Biochemist: What chemical problem does this site pose?

Structural biologist: The target, a flavodoxin family protein from Agathobaculum sp., presents a hydrophobic stretch of helix and strand bordered by charged side chains and exposed backbone. Our helical minibinder has to cover the greasy part while satisfying the polar edges. All structures and binding effects here are computed, not measured.

Biochemist: The target sequence is: MDIKKVTGVYFSPAGSTKTVVETTVDELARLFKAECRYISLNTPSDRAQEYQFTPDELVVFGCPVYAGRLPNKISPDFARCLHGEGTPAVALVTYGGRAYDNALAEMCELLTKNNFKPAAGG

The starting binder, our first reference, is: SELTWRQIVLAGKLAQLIIRLIDGADEEEVEEYLARFNLEENPAAQRILEMRRRHRRRRRRRGGGPRRPEWTPREIRALKRELRRALERMQ

This is the structural model for those sequences.
Amino acid sequence: MDIKKVTGVYFSPAGSTKTVVETTVDELARLFKAECRYISLNTPSDRAQEYQFTPDELVVFGCPVYAGRLPNKISPDFARCLHGEGTPAVALVTYGGRAYDNALAEMCELLTKNNFKPAAGG
Amino acid sequence: SELTWRQIVLAGKLAQLIIRLIDGADEEEVEEYLARFNLEENPAAQRILEMRRRHRRRRRRRGGGPRRPEWTPREIRALKRELRRALERMQ
Repeated sequence: MDIKKVTGVYFSPAGSTKTVVETTVDELARLFKAECRYISLNTPSDRAQEYQFTPDELVVFGCPVYAGRLPNKISPDFARCLHGEGTPAVALVTYGGRAYDNALAEMCELLTKNNFKPAAGG
Repeated sequence: SELTWRQIVLAGKLAQLIIRLIDGADEEEVEEYLARFNLEENPAAQRILEMRRRHRRRRRRRGGGPRRPEWTPREIRALKRELRRALERMQ
């Protein structure tokens, strides 16, 4: 596995998810001597685009938890717009309380269906 | 390649631990997380928990309620440094 780019992808209306995702991306990019990129999915216009990732990228996904789940309006958008190609991924969730693990599992399922390989959170 | 995957896995586990702390997870929730992800004896996880202990001491001086004061930018930068140190030690 040769990681040439580390990309952070997040829905982060309050900014706290963005902060942790970008930190994780920065440190992984430093470790792998890889390019570093951030993609905000905060707006419907952001999510109307399609994003294809490669096998030599690592993608760090971040999303808040609403009512013990991924937000109902956001998870279908993620499923539609994010496309991997055997791409390694890290899933991070914020605000989850005791339900964080259910939301994390939900995100990992979404990522797996979209041809990512989640490394943690399963 | 095997080392690369282990680094990615550890980074994810530590980043999510940091999020749990920032979100105000209680002691039981933190202990369950450490046990689930086999971080109980991980040196980076233990350094991050020490930072939580300092943060909790600061909170006590504000009347001792169940409120979880926001982590300061300085504290967040310290958490970021612990993530970096952990990943560097795996090189």

What does R20D/D23S do in the binder's first helix?

Structural biologist: Predicted affinity decreases sharply. R20 lies against target Y100 and hydrogen-bonds to the G97 backbone; aspartate loses that bond and hardly reaches the ring. S23 still touches target Y95 but drops D23's bond to its backbone. Either substitution could be responsible.

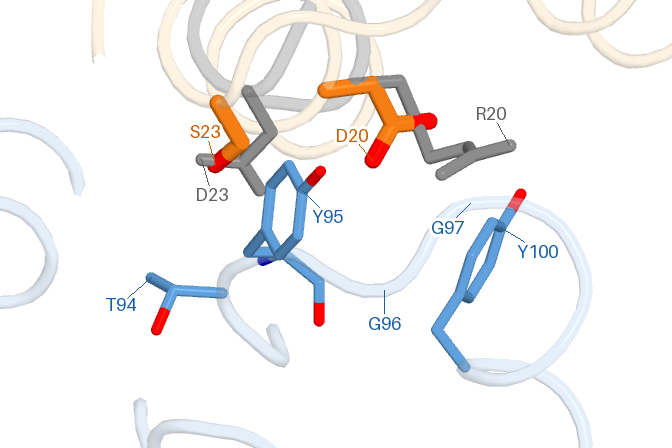
R20D/D23S near target Y95, G97 and Y100, with old side chains gray, new ones orange and target residues blue. Throughout, dashed lines are the polar contacts of just the one model drawn; some don't hold up in repeat predictions, and the text doesn't count them.

Biochemist: And A15G/D23S?

Structural biologist: The predicted effect is negative. Binder A15 rests against target T24 and L92, which glycine only grazes, and S23 again lacks the Y95 backbone bond. Removing a methyl group may cost both packing and helix stability.

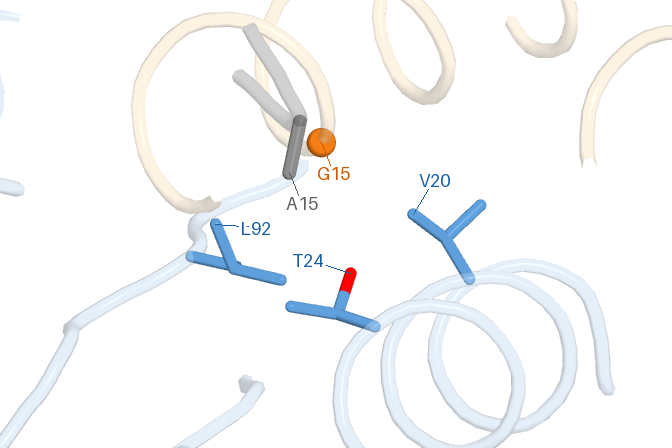
A15G beside target V20, T24 and L92.

Biochemist: What about Q7E/I19P?

Structural biologist: That pair is predicted to destabilize the complex severely. In the reference, Q7 meets target L31 and F32, and I19 meets V20, L92 and T94. The new design cannot be placed reliably, so its contacts are unknown. Proline probably disrupts the first helix, though a charge beside hydrophobic residues could also hurt.

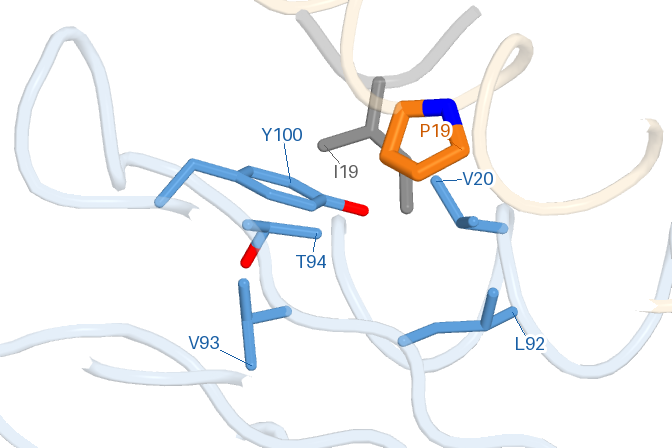
I19P with target V20, L92 and T94.

Biochemist: How does Q7H/L87A fare?

Structural biologist: It is predicted to diminish binding. H7 keeps target L31 but loses F32. In the fourth helix, A87 touches L31 instead of leucine's partners, E27 and L28. Both substitutions plausibly thin the cover over this target helix.

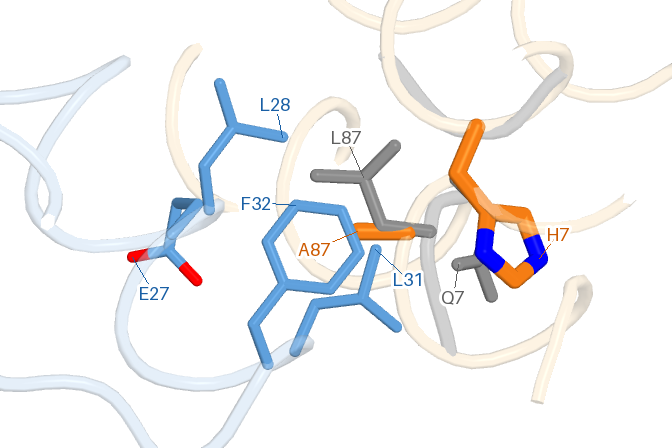
Q7H/L87A alongside target E27, L28, L31 and F32.

Biochemist: What happens with I19L/D26F?

Structural biologist: Predicted affinity is essentially unchanged. L19 retains target V20 and T94 and exchanges L92 for S16. In the binder's loop, F26 finds no lasting partner and forfeits aspartate's salt bridge to target R98, so that bridge appears dispensable here.

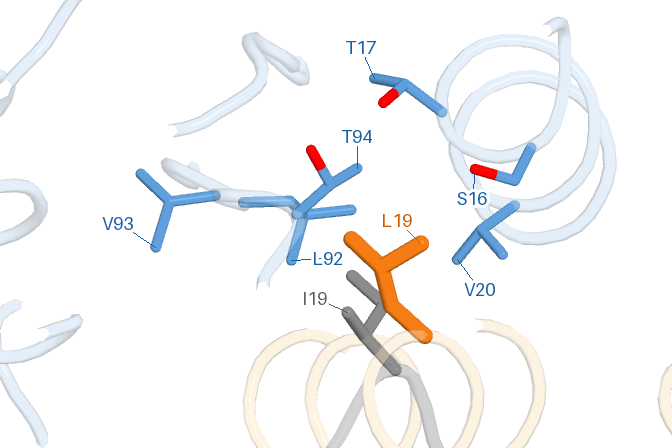
I19L among target S16, V20, L92 and T94.

Biochemist: And D23L/E29Y?

Structural biologist: The predicted effect is strongly negative. L23 contacts target T94, Y95 and G96, but its side chain cannot hydrogen-bond to the backbone as aspartate does. In the second helix, residue 29 moves from target R98 to Y100, and binder Q16 loses target L92.

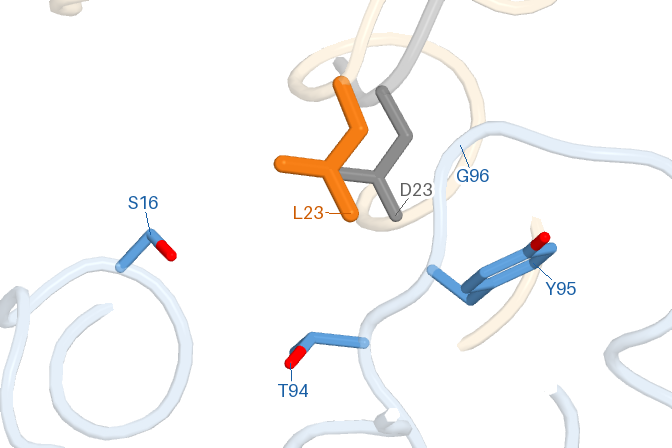
D23L near target T94, Y95 and G96.

Biochemist: What if the pair is D23L/R84H?

Structural biologist: Again, predicted affinity falls steeply. H84 hydrogen-bonds to target E27 and removes a positive charge beside target R30, which looks helpful. But L23 again lacks the Y95 bond, and binder Q16 slips from target L92 and Y100. The shared leucine is the likely culprit, perhaps because it covers polar backbone without satisfying it.

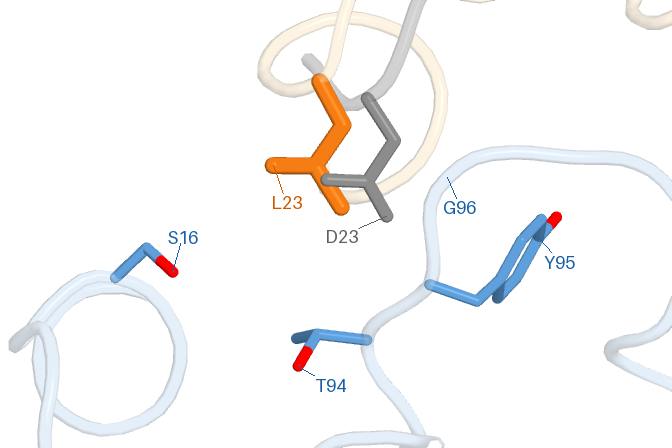
D23L beside target S16, T94 and Y95.

Biochemist: What does I19A/F37Q give?

Structural biologist: It is predicted to boost binding, and becomes the reference. A19 keeps only target V20, while binder D23 gains T94. In the second helix, F37 merely brushes target Y100, whereas Q37 hydrogen-bonds to the G122 backbone. That bond or a less crowded position 19 may explain the gain; the two arrive together.

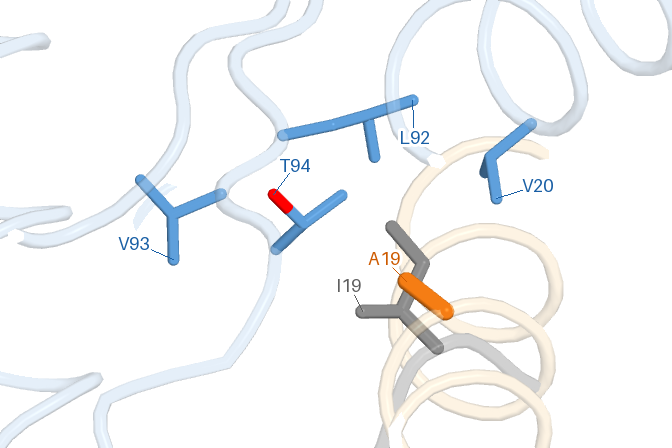
I19A facing target V20, L92 and T94.

Biochemist: From there, what about V9A/D23N?

Structural biologist: The predicted effect is neutral. A9 nearly loses valine's contact with target A119. N23 preserves the Y95 backbone bond and adds one to target S16, suggesting that position 23 can do without a negative charge.

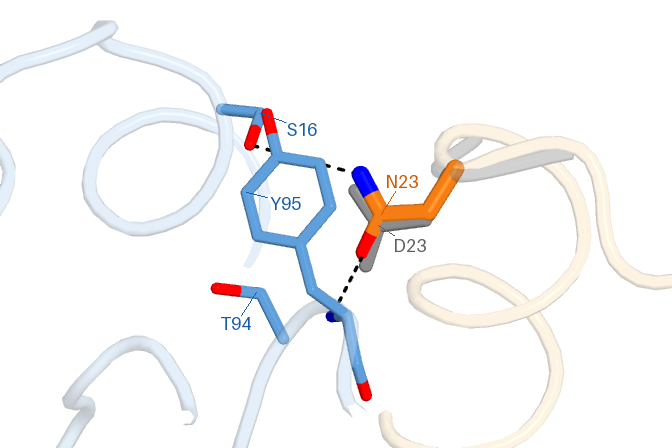
D23N with target S16, T94 and Y95.

Biochemist: And I8L/L87F?

Structural biologist: Predicted binding stays about level. L8 keeps target L58 and trades F32 for M1, V90 and A119, while F87 keeps E27 and trades L31 for L28. Binder L3 replaces T4 against target M1 and F32. This hydrophobic region seems to accept alternative packing.

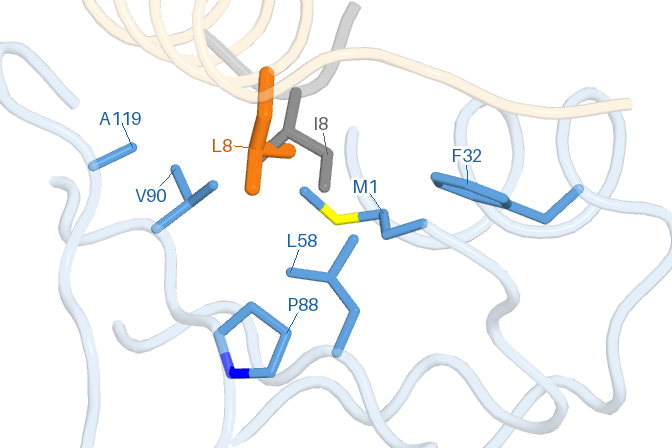
I8L amid target M1, F32, L58, V90 and A119.

Biochemist: What comes of S1L/G12M?

Structural biologist: Predicted affinity decreases. L1, at the binder's tip, now engages target M1, and M12 reaches V90 and L92, which glycine scarcely meets. However, the binder shifts, and its T4, W5 and Q7 lose target M1, P118 and F32, respectively. Methionine may be wedging the first helix out of place.

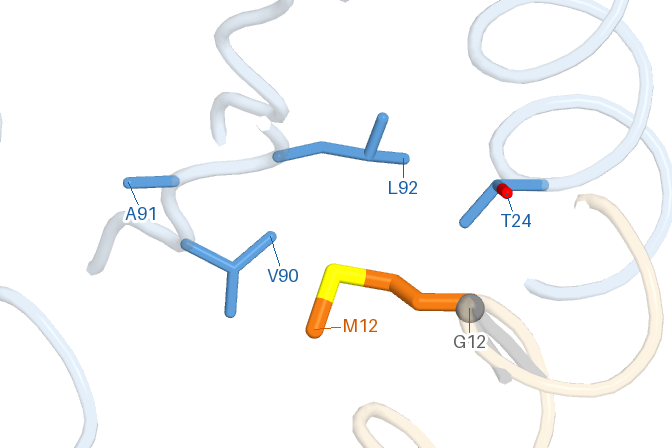
G12M near target V90 and L92, with the old binder laid onto the new pose.

Biochemist: How about A11L/A19G?

Structural biologist: This design is predicted to destabilize the complex greatly. L11 adds target T24 to alanine's contact with L28, while G19 almost lets go of V20. Binder T4, W5 and Q7 again lose contacts. Crowding at 11 and a more flexible helix at 19 are both plausible causes.

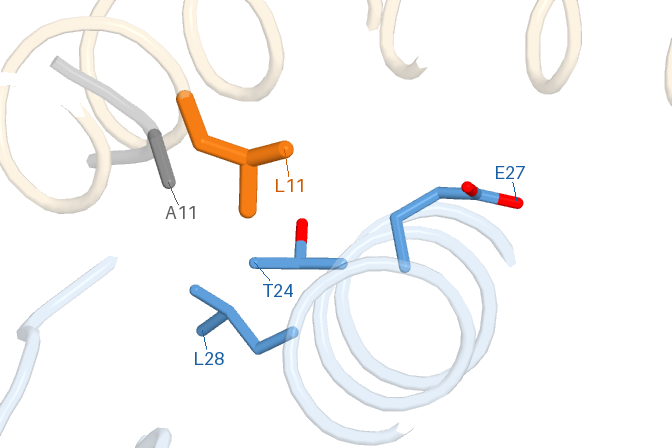
A11L against target T24, E27 and L28.

Biochemist: And Q16S/L83E?

Structural biologist: The predicted effect is negative, and large. Q16 contacts target L92 and Y100 and hydrogen-bonds to the V93 backbone; serine loses the bond and only skims L92. In the fourth helix, E83 puts a negative charge where leucine meets target E27. The binder shifts, probably reflecting the lost anchor, the repulsion or both.

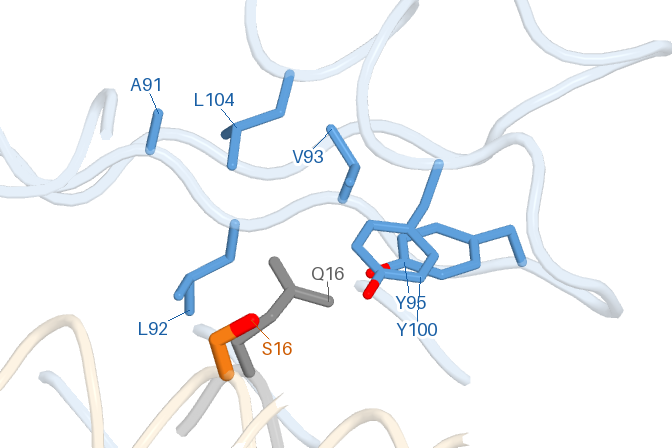
Q16S near target L92, V93 and Y100.

Biochemist: What does E28V/I76A do?

Structural biologist: It is predicted to diminish binding. Binder E28 forms a salt bridge with target R98, and I76, in the fourth helix, leans on target T19. Neither replacement keeps a steady contact, so either loss could matter.

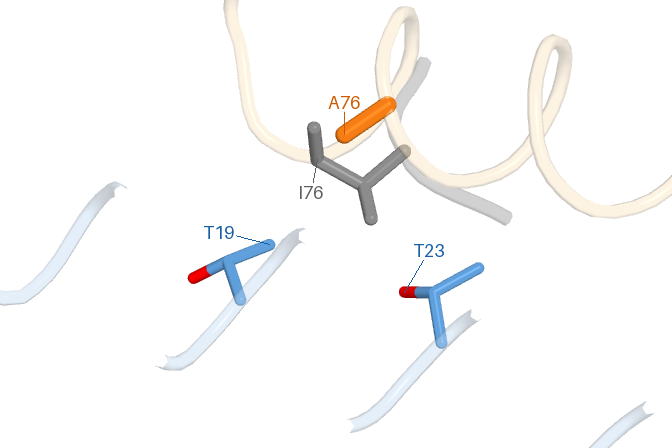
I76A opposite target T19 and T23.

Biochemist: And I22T/E28P?

Structural biologist: Predicted affinity hardly moves. T22, like isoleucine, sits only lightly against target S16 and V20, and P28 gives up the R98 bridge. Since that loss is tolerated here, I76A looks the likelier cause of the previous design's decline.

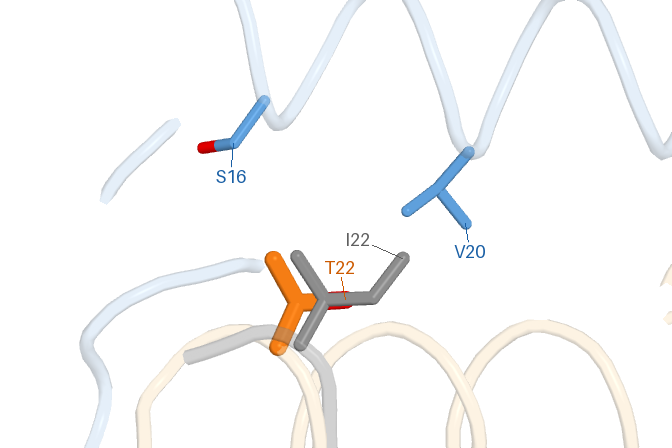
I22T beside target S16 and V20.

Biochemist: What about D23S/K80R?

Structural biologist: This is predicted to stabilize the complex, and becomes the reference. In the fourth helix, R80 keeps lysine's salt bridge to target D26 and adds E27, as suits a broad guanidinium group. S23 holds the Y95 backbone bond and gains one to target Y100, while binder R20 trades target G97 for a bridge to D101. Serine lacks the Y95 bond in the earlier designs, so its value seems to depend on context, and neither substitution earns sole credit.

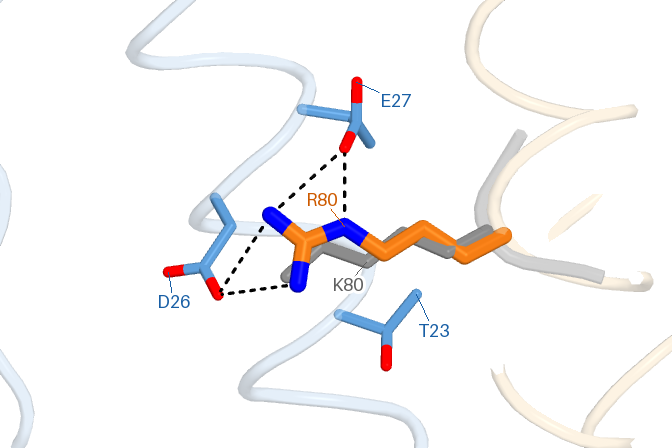
K80R with target T23, D26 and E27.

Biochemist: Which design is best overall?

Structural biologist: That one, carrying I19A/D23S/F37Q/K80R. Its predicted affinity is far above the starting binder's, and its interface is modelled with confidence. The sequence is: SELTWRQIVLAGKLAQLIARLISGADEEEVEEYLARQNLEENPAAQRILEMRRRHRRRRRRRGGGPRRPEWTPREIRALRRELRRALERMQ

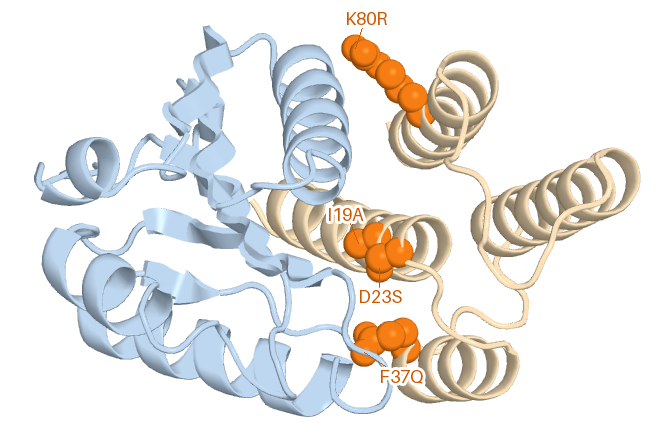
The whole final complex, with the target pale blue, the binder pale orange and side chains that differ from the start as orange spheres.

Biochemist: So what does this target want from a binder?

Structural biologist: The predictions favor a closely seated first helix, with a hydrophobic residue at 8 facing target L58, small residues at 11 and 12, and alanine at 15 and 19 against target T24, L92 and V20. They favor polar side chains that reach the target's backbone: Q16 to V93, Q37 to G122 and a compact hydrogen-bonding residue at 23 to Y95. Binder R20 suits target Y100 and D101. In the fourth helix, they favor arginine at 80 facing target D26 and E27, and sizeable hydrophobic residues at 76, 83 and 87. Either salt bridge to target R98 appears expendable.

They disfavor leucine at 23, bulk at 11 or 12, glycine at 15 or 19, proline at 19, a short side chain at 16 and acidic residues at 20 or 83. Because the substitutions come in pairs, each of these preferences remains an inference.